Shaping a helical minibinder against an OmpH family protein

The starting design is a minibinder of 72 residues that lays its second and third helices against a helical surface of the target, an OmpH family outer membrane protein from a Deltaproteobacteria bacterium.

Target sequence: MKRYLSALITVMMFSTVFSLAHAADRTIVYLDSQRILIESAAGKEAYDKLELIKNEKQKEIDGMSQTLKMLGDEIAAKSPTMKESARQELELKYEQELRKYNRFVKDAQEDLRRSEITLIKPISEEVNVIIEEYGNKNAIDIILDRRDPGIIYTSRKLDITDAILDLFDKSHQGSKEGKK

Starting binder sequence: DEAEERYERLLAAAERMVREAAGNDPDDEDAVALIEELRNQAFNNAFLGGDPDDAYEIAKFQVKQFRRRRRR

A model of the two together, with the target as the first chain:
């Protein structure tokens, strides 16, 4: 009788372990958020606009630098034979142009930072909606960003970056063709 | 990158010239103010991708004027 009772308990314990082995899996994937922003059609367009703005401001700075060089060269060339009042007038003009230059450079830096926020923030928001929808549709439990410093290792097959890129490009293309 | 390193070297050269013109006095308020101005100019230009040699030419003229004012 004890032998049958021992066998019955062993069978019950084995059945319990077998049931635990069928527990549901957790799905964790990752993406590269920077790749999505840079390589998407919308992201490329935004960064092309930022590059045009930067180049326009750089042209203005080059012009102001040229003006300052010309004034500096004039002061240097004429200084040995120039009356003090004439030299002070040229030096005042140089100082005025230098103040304009410094103000423009500071304002241009600030304007570029604001332009980046204005152009990139809406893209990031649209991408986040797509990421959430993708996760819900595919029963994904966690989506990690490769830029997260806590990530030490991921397998290649967990990378959904290309899938999100494709979805974002299709969604953005449809929105662009439709009236907003 | 190469442009950022060139900015740093040229800024350091301009700052050294200012300190020498001030007799290496660390408490010279006019020298300290000019060095701060040159640093701000260099950082803003580097952010915008400006030519480091152009920025250095402007800085050299400012240092030359600083020297000239101190000889009086």
């Amino acid at each position: 009788m004890k032998r049958y009772l021992s066998a019955l308990i062993t069978v019950m314990m084995f059945s319990t372990v077998f049931s635990l082995a069928h527990a549901a899996d957790r799905t964790i994937v990752y993406l590269d958020s920077q790749r999505i922003l840079i390589e998407s059609a919308a992201g490329k367009e935004a960064y092309d606009k930022l590059e045009l703005i930067k180049n326009e401001k750089q042209k203005e700075i080059d012009g102001m630098s040229q003006t300052l060089k010309m004034l500096g060269d004039e002061i240097a060339a004429k200084s040995p034979t120039m009356k003090e009042s004439a030299r002070q007038e040229l030096e005042l003009k140089y100082e005025q142009e230098l103040r304009k230059y410094n103000r423009f450079v500071k304002d241009a830096q600030e304007d570029l930072r604001r332009s980046e926020i204005t152009l990139i923030k809406p893209i990031s928001e649209e991408v986040n909606v797509i990421i959430e929808e993708y996760g819900n549709k595919n029963a994904i439990d966690i989506i990690l960003d490769r830029r997260d410093p806590g990530i030490i290792y991921t397998s290649r097959k967990l990378d959904i970056t290309d899938a999100i890129l494709d979805l974002f490009d299709k969604s953005h293309q449809g929105s662009k063709e439709g009236k907003k | 990158d190469e442009a950022e390193e060139r900015y740093e070297r040229l800024l350091a050269a301009a700052e050294r010239m200012v300190r020498e013109a001030a007799g290496n006095d660390p408490d010279d308020e006019d020298a300290v103010a000019l060095i701060e101005e040159l640093r701000n100019q260099a950082f803003n230009n580097a952010f915008l991708g400006g030519d480091p040699d152009d920025a250095y030419e402007i800085a050299k003229f400012q240092v030359k004027q600083f020297r000239r004012r101190r000889r009086r």

From binder helix 2, E37 and Q41 hydrogen bond to target N102, and N45 to target Y101, while N44, F47 and L48 cover target I61, V105, A108, Q109 and L112. From helix 3, I58, F61 and Q62 rest on a patch that includes target L68, Y94 and L98, and Q65 and R68 reach target E91.

Nothing here is measured: the structures and the effects on binding are computed, and are best read as plausible estimates. Each variant is built on, and compared with, the best design so far, called the template. Mutations always refer to the binder.

The first variant, R68E, is predicted to bind about as well as the starting design. Arginine forms a salt bridge with target E91 but also lies near the positive target R87. Glutamate gives up the bridge and sits near E91 as a like charge. With both signs present on this surface, perhaps neither charge is an ideal fit. The template is unchanged.

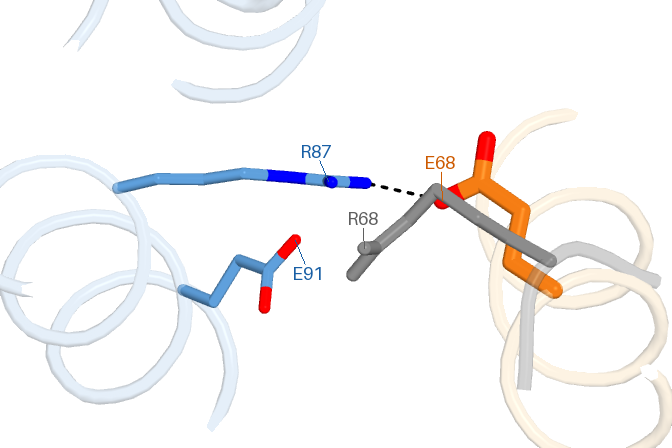
R68E beside target R87 and E91, with the old side chain in gray, the new one in orange and target residues in blue. Here and below, any dashes link polar atoms that lie close in one sampled model; the discussion ignores those that don't recur across predictions.

Q65H is predicted to bind worse. The glutamine in helix 3 hydrogen bonds to target E91, and a rigid imidazole ring may fit that space less readily. The variant has no reliable modelled placement, so its contacts cannot confirm this. Glutamine stays.

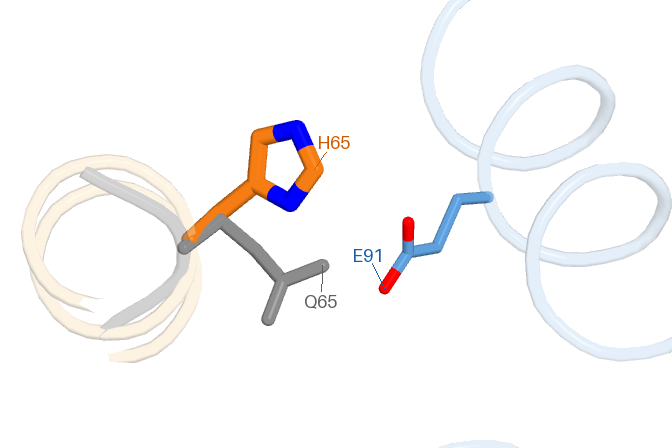
Q65H, laid onto the template's pose, with target E91.

L48R is expected to reduce affinity sharply. Leucine lies against target I61, V105 and A108, all nonpolar. No dependable binding arrangement emerges with arginine, plausibly because a long, charged side chain is costly to bury there. The mutation is dropped.

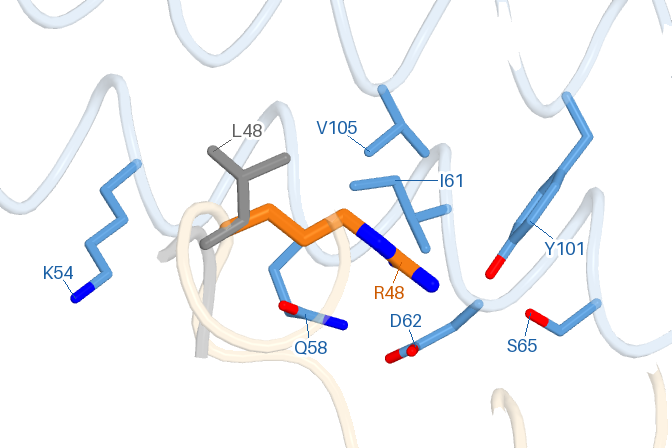
L48R, laid onto the template's pose, near target I61, Y101 and V105.

With Q65I, the binder is predicted to bind more tightly. Isoleucine trades the hydrogen bond to target E91 for packing against that residue, and binder R68 gains a salt bridge with target E84. A glutamate has a nonpolar stem, which may suit a compact aliphatic neighbor better than it suits glutamine or histidine. This variant becomes the template.

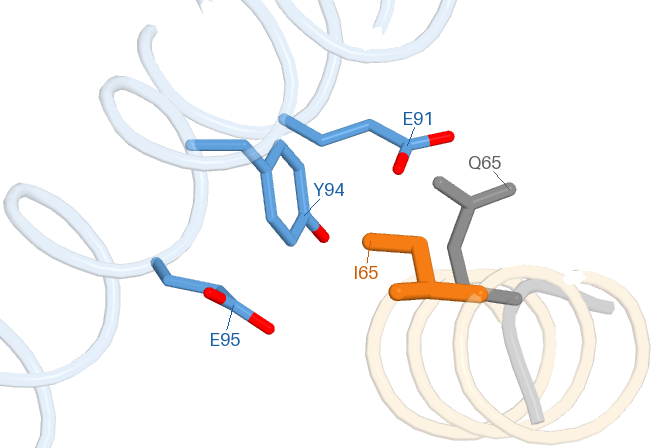
Q65I with target E91, Y94 and E95.

N44L+N45G+R68H is predicted to bind far worse. In the template, N44 touches target V105, N45 hydrogen bonds to target Y101, and R68 pairs with target E84 and E91. The variant cannot be placed on the target with confidence. Glycine may also loosen helix 2, but the three effects cannot be separated, and none of the mutations is kept.

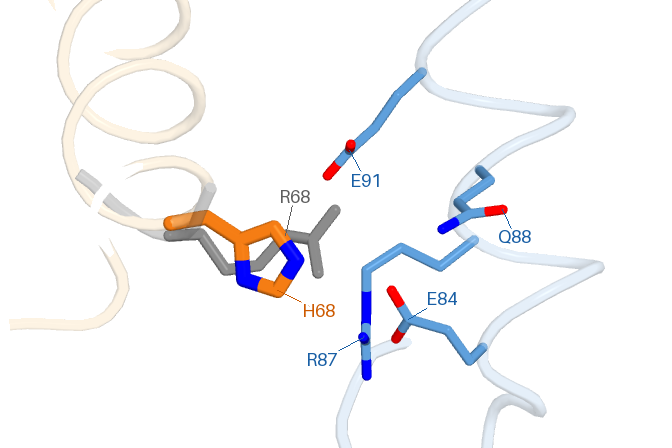
R68H, one of the three mutations, among target E84, R87, Q88 and E91.

L48Y is predicted to bind more weakly. Tyrosine reaches beyond the leucine's patch to target K54, K57 and L112 and hydrogen bonds to the target backbone, but it loses target V105. Binder N45 and F47 also lose their contacts with target Y101 and Q109, respectively. The large ring seems to win its contacts by shifting its neighbors, and leucine is retained.

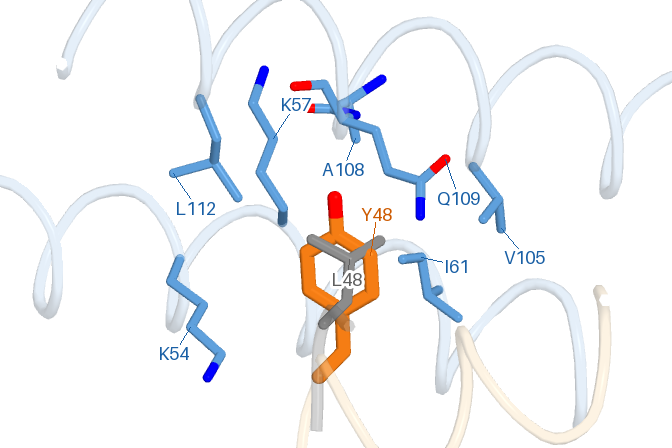
L48Y with target K54, K57, I61, V105, A108 and L112.

E37D is expected to reduce affinity. Glutamate hydrogen bonds to target N102, whereas aspartate makes no lasting contact, and the bond from binder N45 to target Y101 disappears too. The charge is the same, so the likely cause is reach: aspartate is one methylene shorter. The template keeps E37.

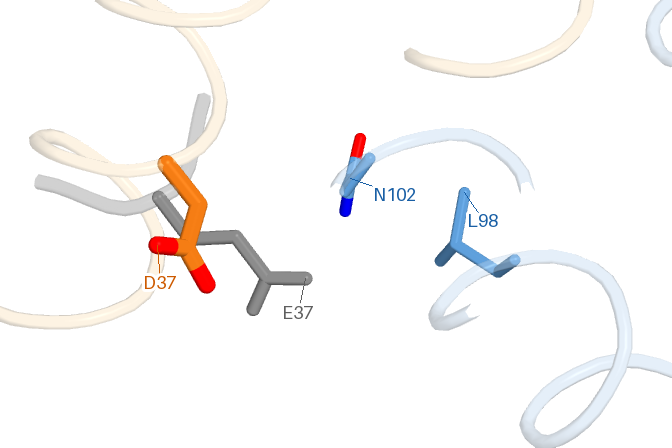
E37D near target L98 and N102.

I58Q is predicted to bind much more weakly. Isoleucine nestles against target S65, L68 and Y101, and without it the model finds no convincing complex. A polar amide probably pays to shed water in this largely hydrophobic site and gets little back. Isoleucine stays.

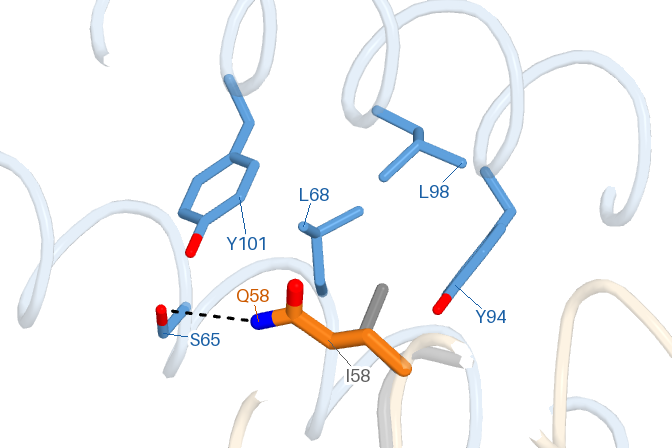
I58Q among target S65, L68, Y94, L98 and Y101.

F61V is predicted to bind better. Phenylalanine contacts target G72, I75 and Y94, and valine keeps G72 and Y94. Binder L48 and I58 also lose touch with target I61 and S65, respectively. These losses do not explain the gain, although a smaller side chain may let the helix settle more comfortably. V61 is carried forward.

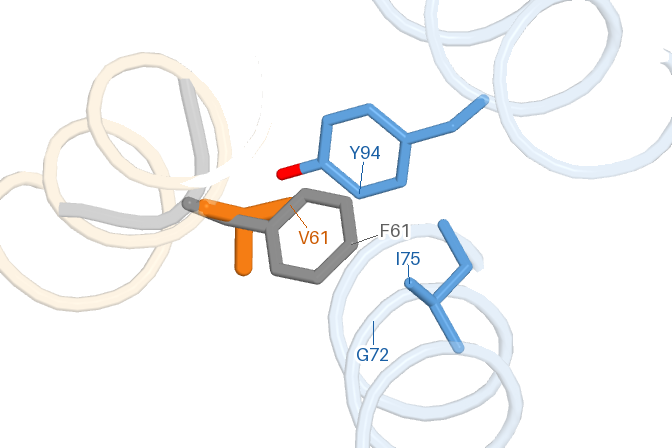
F61V with target G72, I75 and Y94.

D54K+K64L+R68N is expected to enhance affinity. At binder position 54, a like charge beside target D62 becomes a salt bridge. At 64, a lysine that only grazes target A76 gives way to a leucine lying against target I75 and A76. At 68, neutral asparagine gives up the salt bridges but hydrogen bonds to target S79 and E91, and meets target R87 without repulsion. Binder F47 and L48 also gain contact with target L112. Any of these could contribute, and all three mutations enter the template.

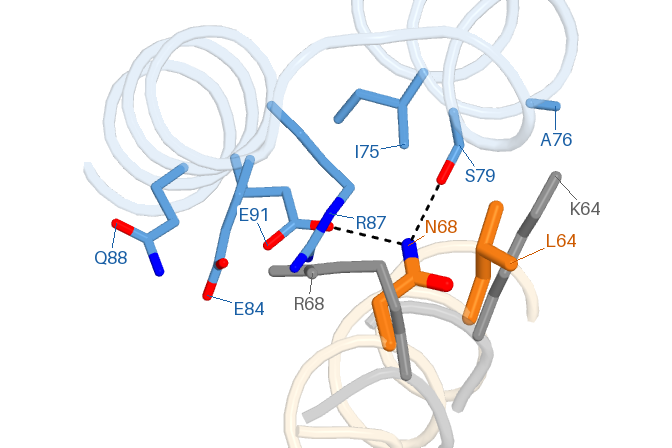
K64L and R68N with target I75, A76, S79, R87 and E91.

G50L leaves predicted binding essentially unchanged. The glycine, in the loop between helices 2 and 3, only brushes target Q58. Leucine reaches target I61, but binder F47 and L48 lose target L112, so gain and loss may cancel. Glycine remains.

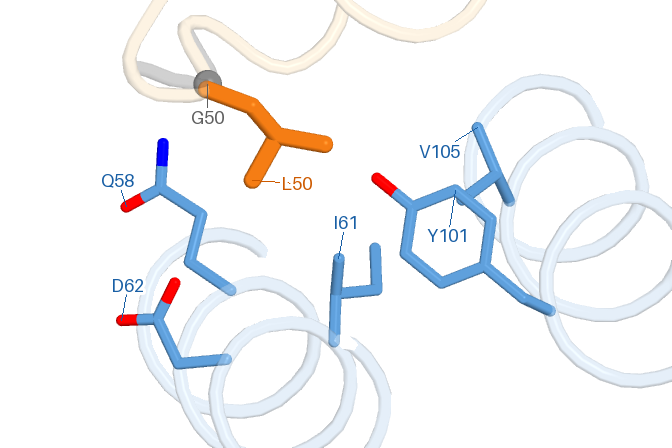
G50L near target Q58, I61 and D62.

Q41L+N68Q is predicted to bind far more weakly. Leucine cannot make the glutamine's hydrogen bond to target N102 and leans on target Y101 instead. The longer amide at binder position 68 keeps the bond to target S79 but loses target E91 and R87. Either loss of polar pairing could be responsible, and both mutations are discarded.

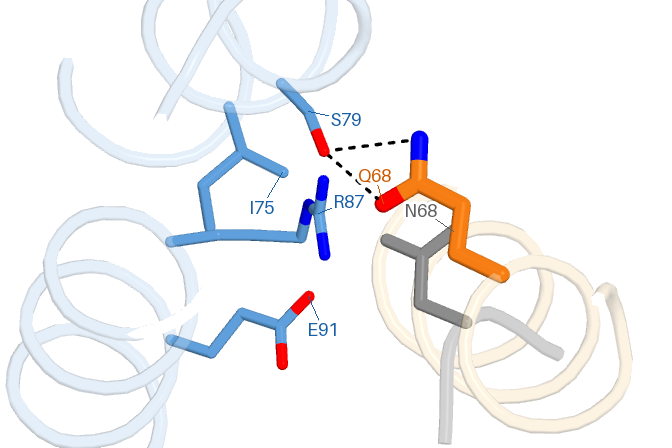
N68Q with target I75, S79, R87 and E91.

For G50N+V61M+R69K, affinity is expected to stay about level. Asparagine brings the loop into contact with target I61, and methionine adds target I75 to the valine's contacts. Lysine keeps the arginine's salt bridge with target E95 but not the one with E91, while binder L64 loses target A76 and binder N68 its bond to target S79. The changes may offset one another, and the template stands.

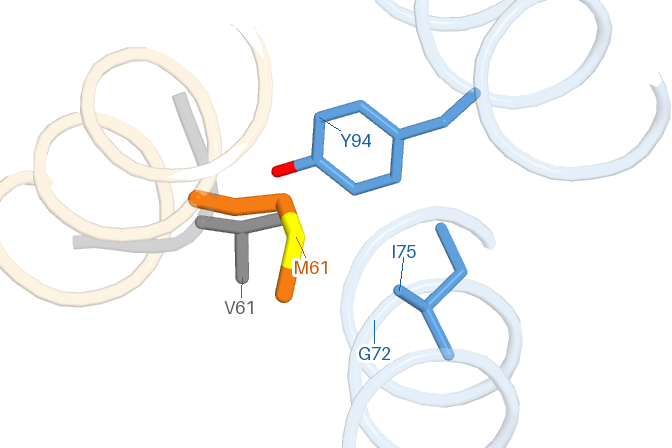
V61M with target G72, I75 and Y94.

F43R is predicted to bind neither better nor worse. The phenylalanine in helix 2 scarcely meets target Q109, and arginine finds no steady partner. The position appears too peripheral for even this large chemical change to matter, and it is not adopted.

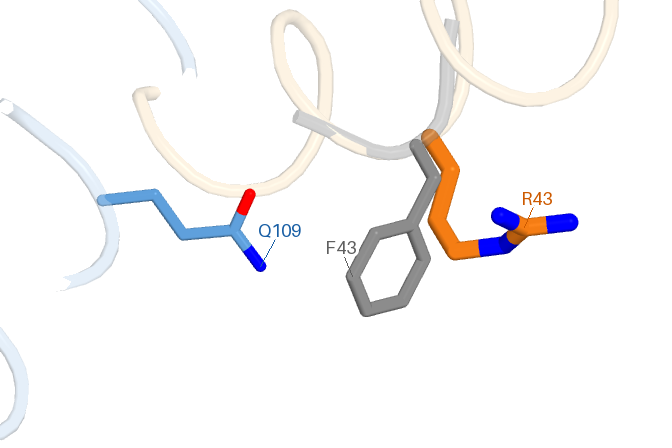
F43R near target Q109.

N45A has little effect on predicted affinity. Alanine gives up the hydrogen bond to target Y101 and just skims target V105. That bond therefore seems dispensable here, or is repaid by alanine's preference for helices. The template keeps asparagine.

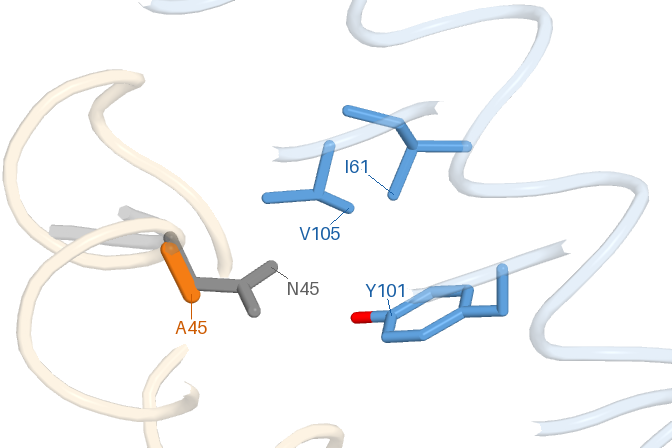
N45A near target I61, Y101 and V105.

A55V+R72Q is predicted to bind more tightly. In helix 3, valine lightly touches target Y101, where alanine had no steady contact. At the binder's C-terminus, arginine pairs with target E84 but lies close to target R87. Glutamine still rests on E84, avoids the like charge and hydrogen bonds to target Q88. Binder N44 also gains contact with target V105 and Q109. Relief of repulsion is a plausible contributor, though neither mutation is tested alone. Both join the template.

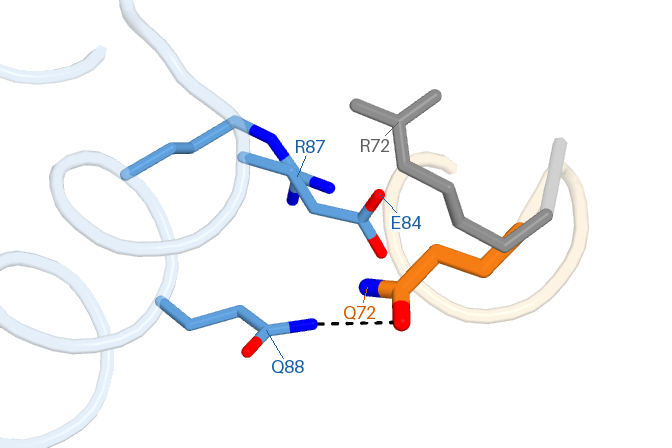
R72Q with target E84, R87 and Q88.

L48Y, introduced into this template, is predicted to bind worse. Leucine now covers target V105, A108, Q109 and L112. Tyrosine keeps A108 and L112 and extends to target K54, K57, Q58 and I61, but binder E37 loses its bond to target N102, and binder N44 loses its packing. As before, the ring appears to disturb the seating of helix 2. Leucine stays.

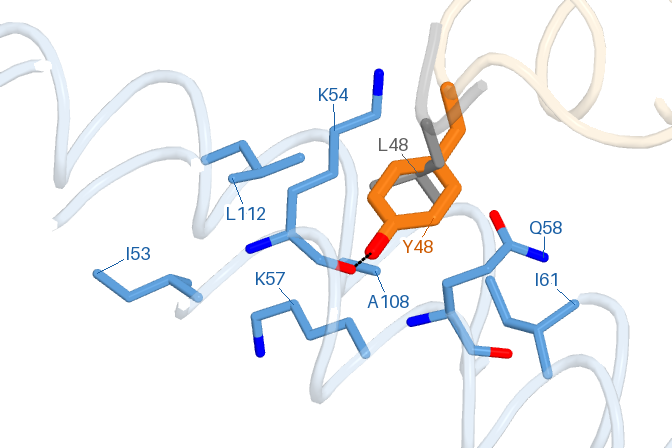
L48Y with target K54, K57, Q58, I61, A108 and L112.

N24G+V32R+F43R is expected to leave affinity much the same. Binder position 24, in a loop, and position 32, in helix 2, have no persistent target contact before or after. F43R removes only glancing contacts with target Q109 and R113. All three probably lie outside the working interface, and none is kept.

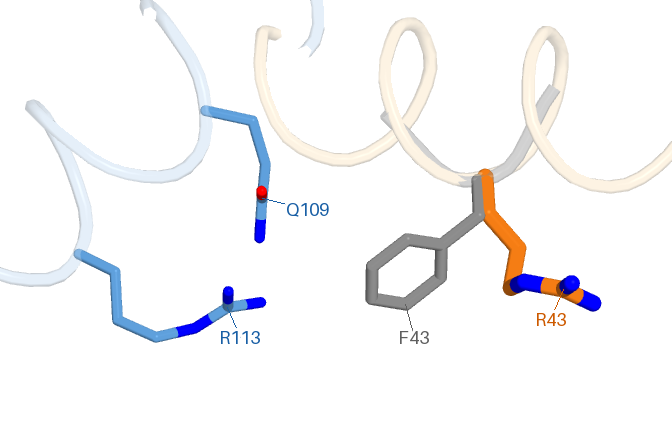
F43R near target Q109 and R113.

The best design carries D54K+A55V+F61V+K64L+Q65I+R68N+R72Q. It is predicted to bind far better than the starting design, with a confidently modelled interface.

Final binder sequence: DEAEERYERLLAAAERMVREAAGNDPDDEDAVALIEELRNQAFNNAFLGGDPDKVYEIAKVQVLIFRNRRRQ

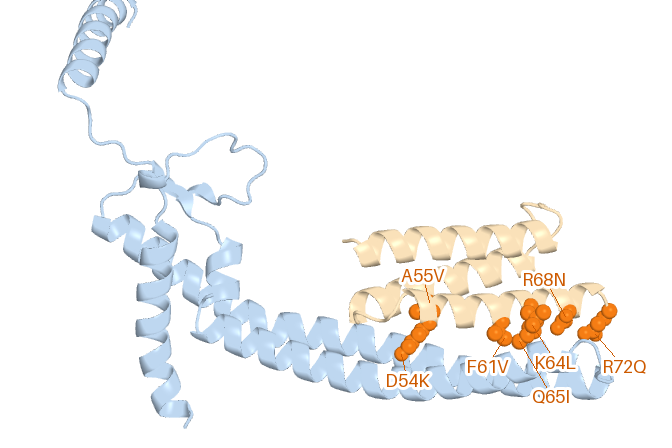
The final complex, with the target in pale blue, the binder in pale orange and the side chains that differ from the start as orange spheres.

The predictions favor a binder with medium-sized aliphatic side chains at the heart of the interface: L48 on target V105, A108 and L112, I58 on target L68 and Y101, V61 on target G72 and Y94, and I65 on target E91 and Y94. Around these, they favor polar groups of suitable length, especially E37, which shares target N102 with binder Q41. With support only from combined mutations, they also favor lysine opposite target D62, leucine beside target A76, and neutral amides at binder positions 68 and 72, facing the mixed charges of target E84, R87 and E91. Binder positions 43, 45 and 50 look more tolerant. The changes to avoid, by these predictions, are arginine or tyrosine at binder position 48, a polar amide at 58, histidine at 65 and a shortened acid at 37.